An arginine stands out on one strand of the target, the CRISPR-associated endoribonuclease Cas2 from Streptomyces. It offers a partner a positive charge, a long side chain to lie against and a backbone free for hydrogen bonding. Nearby runs a helix bearing leucines and aspartates.

Target sequence: MDLLLTYDVDTTTPEGRRRLRRVAKLCEGHGIRVQKSVFEIVSDDKNLLMLLGKLDSIVNADCDSIRIYRLPHEGFESVQTLGIAEAQRHRDDLVL

Starting design, a 64-residue minibinder: QWVIDVKGLPRFFRRNSHLGEREHKRVLKRYLIDESGMSPSEAESLAELLVPYQRAKEAAEANQ

This is the structural model for those sequences.
């Protein structure tokens, strides 16, 4: 299943900046960064469960915001792209 | 299509941790349908995996 993960972590404190780095590193292990705080993740139910559990151990519920959206089937291929010159892809697209 | 709020879901989970595991699954399934817009089958599949996993994780953390 194709997921879009967005986050907004409070970075006004050193602890918040550390949480931001931990969230970003976690997301890089699960998918591809497409914007500063937006990741495209190809997942299944087990990997989603692990991701949710790890995010819960990092997030400060009082000041952080993280949302995970499920896209429709073939969701990443249907994403409209404006102004992006070098978008990375999840597929094994090699130069042909 | 659905959306999970990573703040709301853990709060709802912990609020209902006093329930037996079966009832915890049922209320979490309903939460996922109502708040995240999941289909009943998706919500059931996720609740069946999430509830035992998170309960075991929290029990292990309480013993540390």

All the structures and outcomes here come from computation, and none from measurement.

That arginine is target Arg70. The binder's first strand pairs with the strand that carries it, while the binder's first and third helices meet the target helix. Each trial makes one substitution in the best design so far, initially the starting design.

## Trial 1: Val6Trp

For binding, is Val6Trp an improvement or a regression?

Prediction: A regression. Val6, in the binder's first helix, nestles against target Leu55, Ile66 and Ile68 and forms a backbone hydrogen bond with Ile66. The tryptophan variant cannot be placed reliably, perhaps because its double ring is too bulky for this spot. Valine stays.

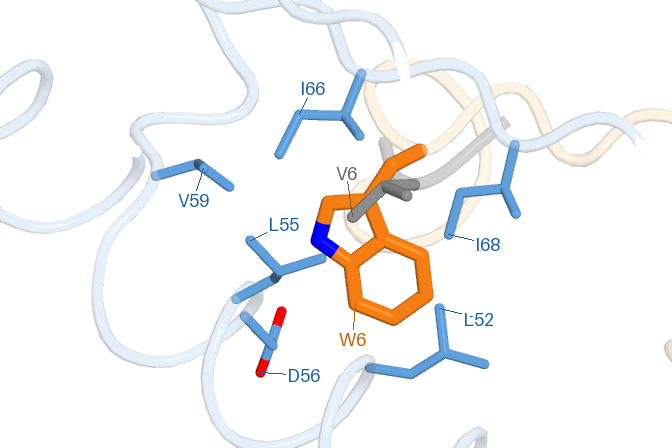
Val6Trp, with the old side chain gray, the new one orange, and target residues, including Leu55, Ile66 and Ile68, blue. In every panel, a dashed line is a polar contact in that particular model; some don't hold up in repeat predictions, and the text doesn't count them.

## Trial 2: Arg14Lys

In which direction does Arg14Lys push binding?

Prediction: Downward. Binder Arg14 reaches from the first helix to form a salt bridge with target Asp56. Lysine keeps the charge, yet the docking becomes uncertain. Arginine's longer reach and forked tip may matter, and it is kept.

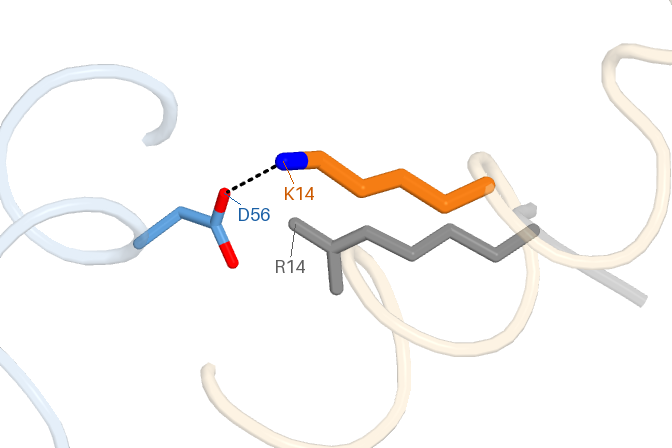
Arg14Lys beside target Asp56.

## Trial 3: Tyr53Phe

If Tyr53Phe is the only change, does binding remain the same?

Prediction: No, it decreases. Tyr53, on the binder's third helix, only grazes target Leu49, but removing its hydroxyl leaves no dependable model of the complex. So slight a contact does not explain the loss. Tyrosine remains.

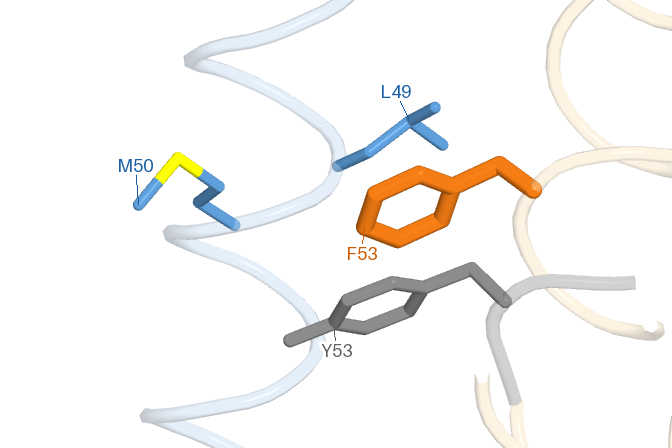
Tyr53Phe near target Leu49 and Met50.

## Trial 4: Val6Arg

Which way does affinity move with Val6Arg?

Prediction: Downward. The binder's valine sits against target Leu55, Ile66 and Ile68, whereas arginine yields no convincing arrangement and is dropped. Burying a charge is costly, but tryptophan also fares badly, so size may be the shared problem.

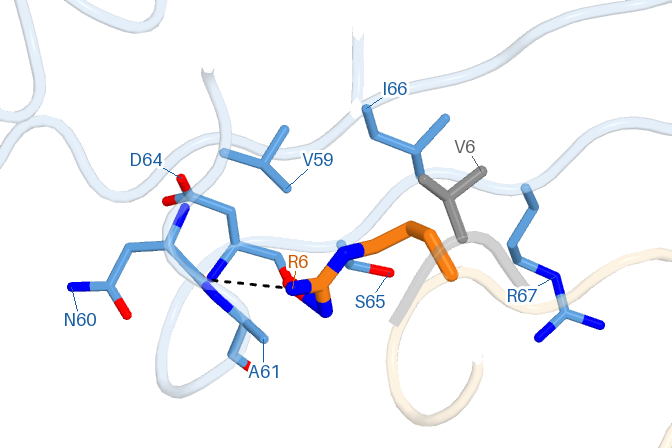
Val6Arg with target residues including Val59, Asp64 and Ile66.

## Trial 5: Glu42Arg

Does Glu42Arg favor or disfavor binding?

Prediction: It disfavors binding. Glu42, on the binder's third helix, forms a salt bridge with target Arg70. With the charge reversed, the binder's position is in doubt, plausibly because attraction has become repulsion. Glutamate is retained.

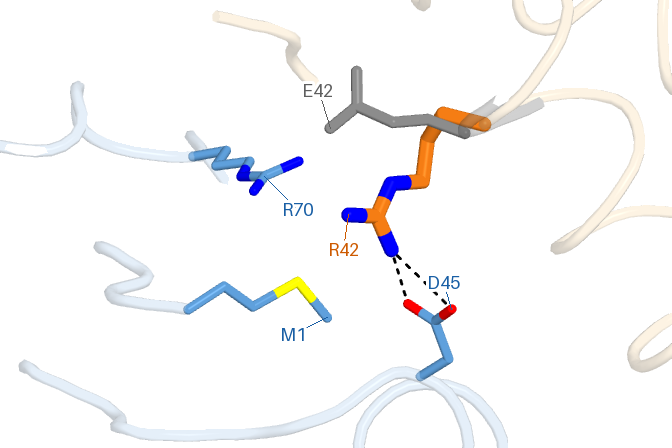
Glu42Arg with target Met1, Asp45 and Arg70.

## Trial 6: Lys57Val

Is Lys57Val a step forward or back for binding?

Prediction: A step back. From the binder's third helix, Lys57 donates a hydrogen bond to the backbone of target Gly53. Valine's side chain has neither the length nor a donor, which may be why this variant finds no clear seat. Lysine stays.

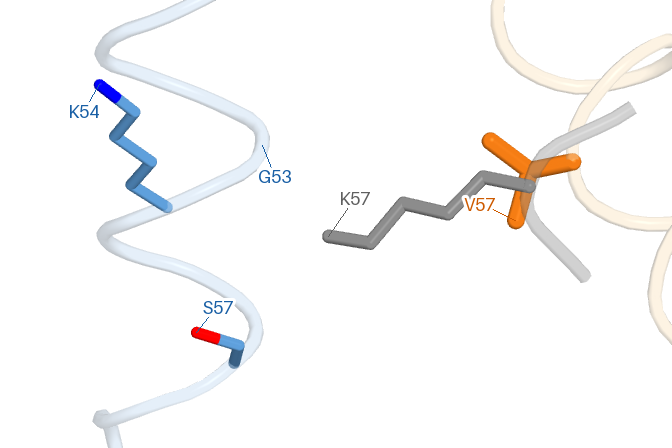
Lys57Val near target Gly53, Lys54 and Ser57.

## Trial 7: Leu49Val

Where does Leu49Val push binding?

Prediction: Downward. The binder's Leu49, in its third helix, rests against target Asp45. With valine, the modelled complex is unreliable. Valine is shorter and less suited to helices, and either could contribute. Leucine is kept.

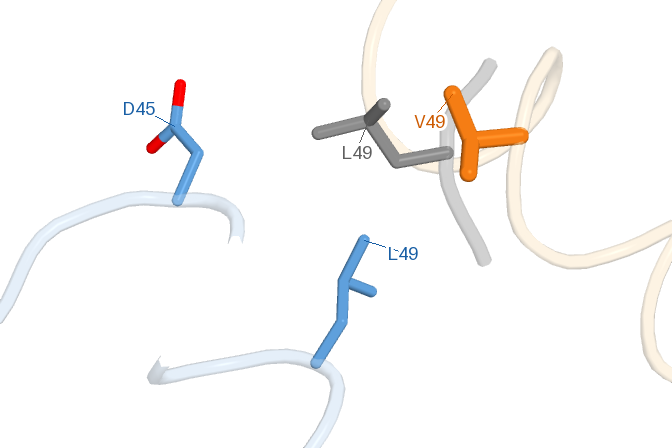
Binder Leu49Val opposite target Asp45 and Leu49.

## Trial 8: Arg14Val

With Arg14Val as the sole difference, does binding hold steady?

Prediction: No, it falls. Valine cannot reproduce the salt bridge to target Asp56, and no trustworthy docking emerges. Together with the lysine result, this suggests that the binder uses both the charge and the shape of Arg14, which remains.

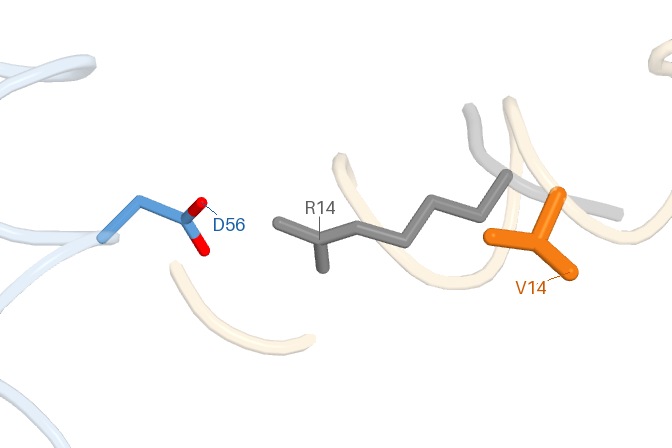
Arg14Val beside target Asp56.

## Trial 9: Ile4Ser

In which direction does affinity move with Ile4Ser?

Prediction: Downward. Ile4, on the binder's strand, touches target Leu52 and shares a backbone hydrogen bond with target Ile68. Serine could in principle keep that bond, yet the binder's placement becomes uncertain, suggesting that the hydrophobic side chain matters. Isoleucine stays.

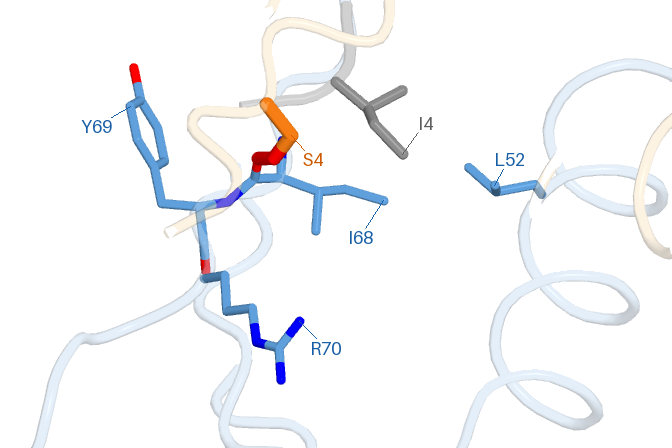
Ile4Ser with target Leu52, Ile68, Tyr69 and Arg70.

## Trial 10: Trp2Asp

Does Trp2Asp help or hinder binding?

Prediction: It hinders binding. On the binder's strand, Trp2 lies against target Leu3, Leu48, Ile68 and Arg70, and pairs with the backbone of Arg70. Aspartate gives no credible complex, probably because a small, charged group cannot cover this largely nonpolar patch. Tryptophan is retained.

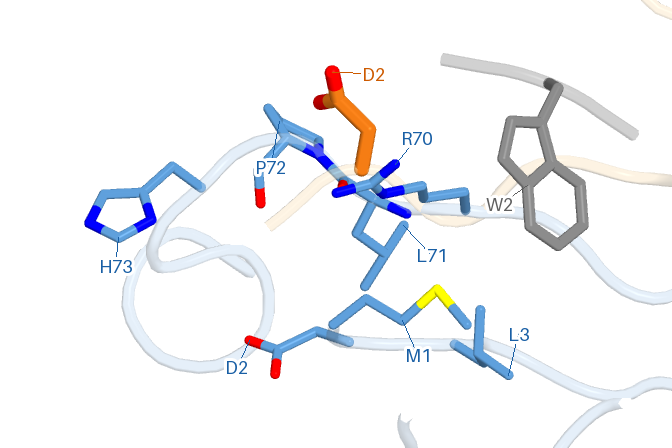
Trp2Asp laid onto the earlier design's pose, near target Leu3, Arg70 and Pro72.

## Trial 11: Tyr53Leu

Against the best design so far, is Tyr53Leu an improvement or a regression in binding?

Prediction: A regression. Leucine might seem a natural partner for target Leu49, which binder Tyr53 brushes, but the docking is left unresolved. As with phenylalanine, the contacts offer no clear reason. The starting design still stands.

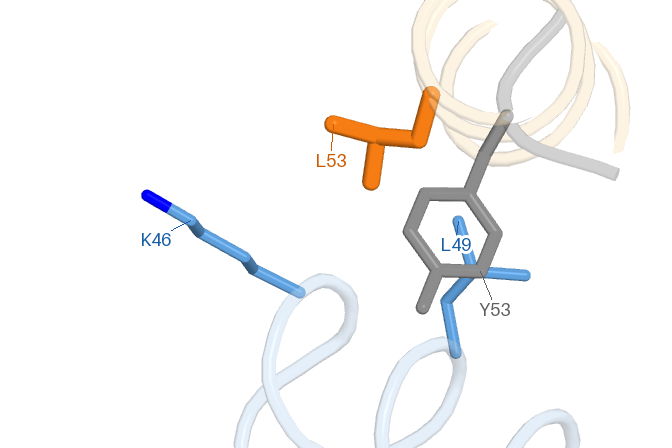
Tyr53Leu near target Lys46 and Leu49.

## Trial 12: Leu46Phe

In which direction does Leu46Phe push binding?

Prediction: Upward, by a large margin. Leu46, on the binder's third helix, scarcely reaches target Leu48. Phenylalanine settles against target Leu48, Leu49 and Leu52, so its larger ring probably fills hydrophobic space that leucine leaves open. Leu46Phe is carried forward.

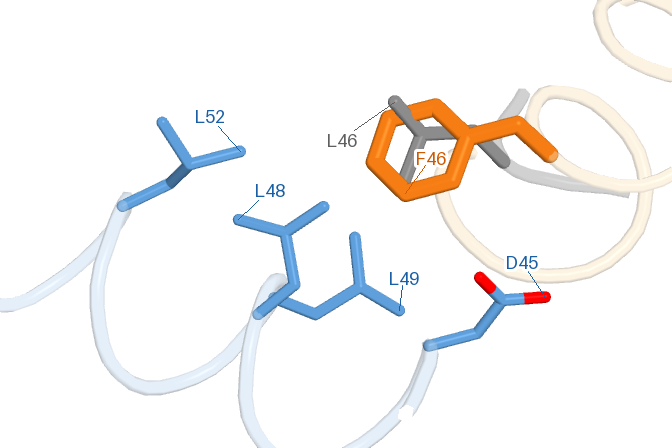
Leu46Phe with target Asp45, Leu48, Leu49 and Leu52.

## Trial 13: Leu50Ile

If Leu50Ile is the only difference from the best design so far, does binding remain the same?

Prediction: No, it decreases. Both side chains contact target Leu49 from the binder's third helix. Nearby, binder Phe46 trades target Leu49 for Asp45, while the binder's own Leu49 gains contact with target Leu49. Isoleucine's branch near the backbone may disturb the packing, though these shifts do not establish a cause. Leucine stays.

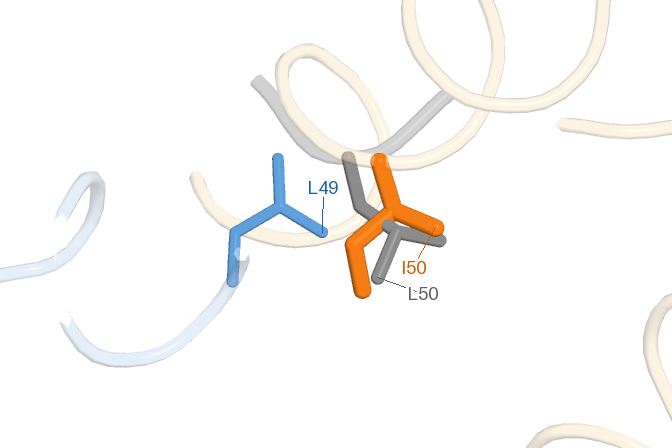
Leu50Ile beside target Leu49.

## Trial 14: Pro10Phe

Which way does affinity move with Pro10Phe?

Prediction: Sharply upward. Pro10, in the binder's first helix, touches target Asp56. Phenylalanine keeps that contact and adds target Leu52. Elsewhere, binder Gln1 gains a backbone hydrogen bond with target Arg70, and binder Lys57 now leans on target Gly53 and hydrogen-bonds to Ser57.

The ring probably buries more of the leucine patch, and removing proline may also steady the helix. Pro10Phe joins Leu46Phe in the best design so far.

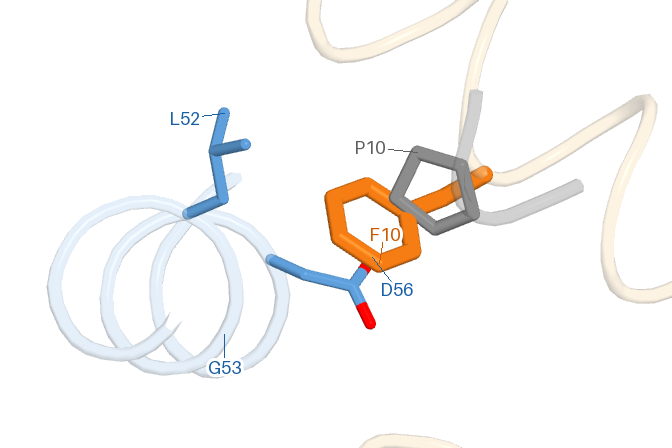
Pro10Phe with target Leu52, Gly53 and Asp56.

## Trial 15: Gln1Asn

Does Gln1Asn favor or disfavor binding?

Prediction: It does neither. At the start of the binder's strand, both residues make the same backbone hydrogen bond with target Arg70. That bond does not use the side chain, which may be why shortening it matters little. Glutamine is kept.

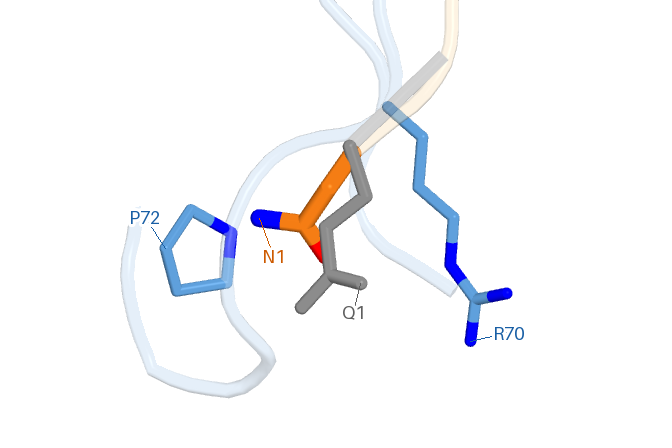
Gln1Asn near target Arg70 and Pro72.

## Trial 16: Trp2Glu

For binding, is Trp2Glu an improvement or a regression?

Prediction: A regression. Glutamate keeps the backbone bond and packing with target Arg70 and adds a salt bridge to it. However, the contacts with target Leu3, Leu48 and Ile68 vanish, as does binder Gln1's backbone bond to Arg70. As with aspartate, negative charge seems a poor exchange for broad nonpolar coverage. Tryptophan remains.

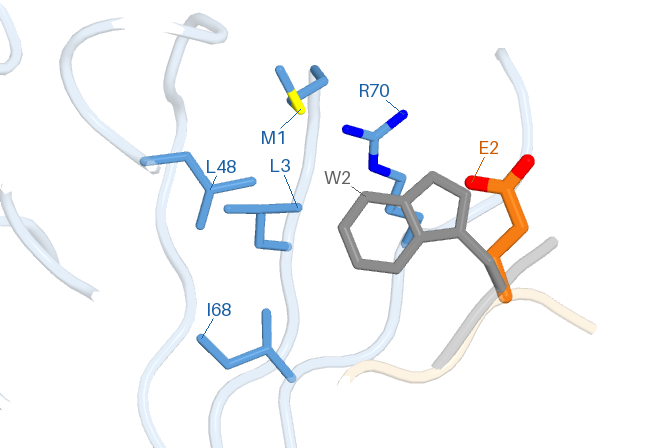
Trp2Glu with target Leu3, Leu48, Ile68 and Arg70.

## What this target wants

The best design overall carries Leu46Phe and Pro10Phe, and is predicted to bind far better than the starting design.

Final sequence: QWVIDVKGLFRFFRRNSHLGEREHKRVLKRYLIDESGMSPSEAESFAELLVPYQRAKEAAEANQ

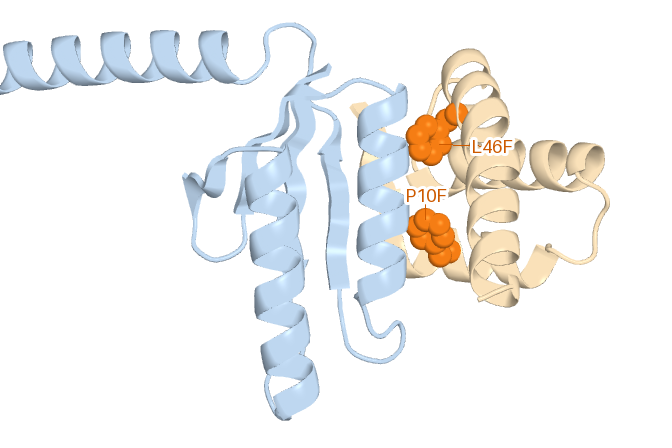
The final complex, with the target pale blue, the binder pale orange, and binder Phe10 and Phe46 as orange spheres.

The predictions favor a binder that pairs with the target's backbone at Ile66, Ile68 and Arg70 and covers the hydrophobic surface alongside. On the binder, that means a broad aromatic at position 2, a hydrophobic side chain at 4 and a compact one at 6. Both large gains come from phenylalanines, at 10 and 46, reaching target Leu52 from different helices.

Around this core, the predictions favor binder Arg14 opposite target Asp56, binder Glu42 opposite target Arg70, and a long hydrogen-bond donor at binder position 57. They also prefer the binder's leucines at 49 and 50 and, for less clear reasons, Tyr53, which in the final model rests against target Leu49 and Met50. Binder position 1 accepts either glutamine or asparagine.

The binder changes they disfavor are acids at 2, serine at 4, bulk at 6, shorter side chains at 14 or 57, a reversed charge at 42, and branching near the backbone at 49 or 50.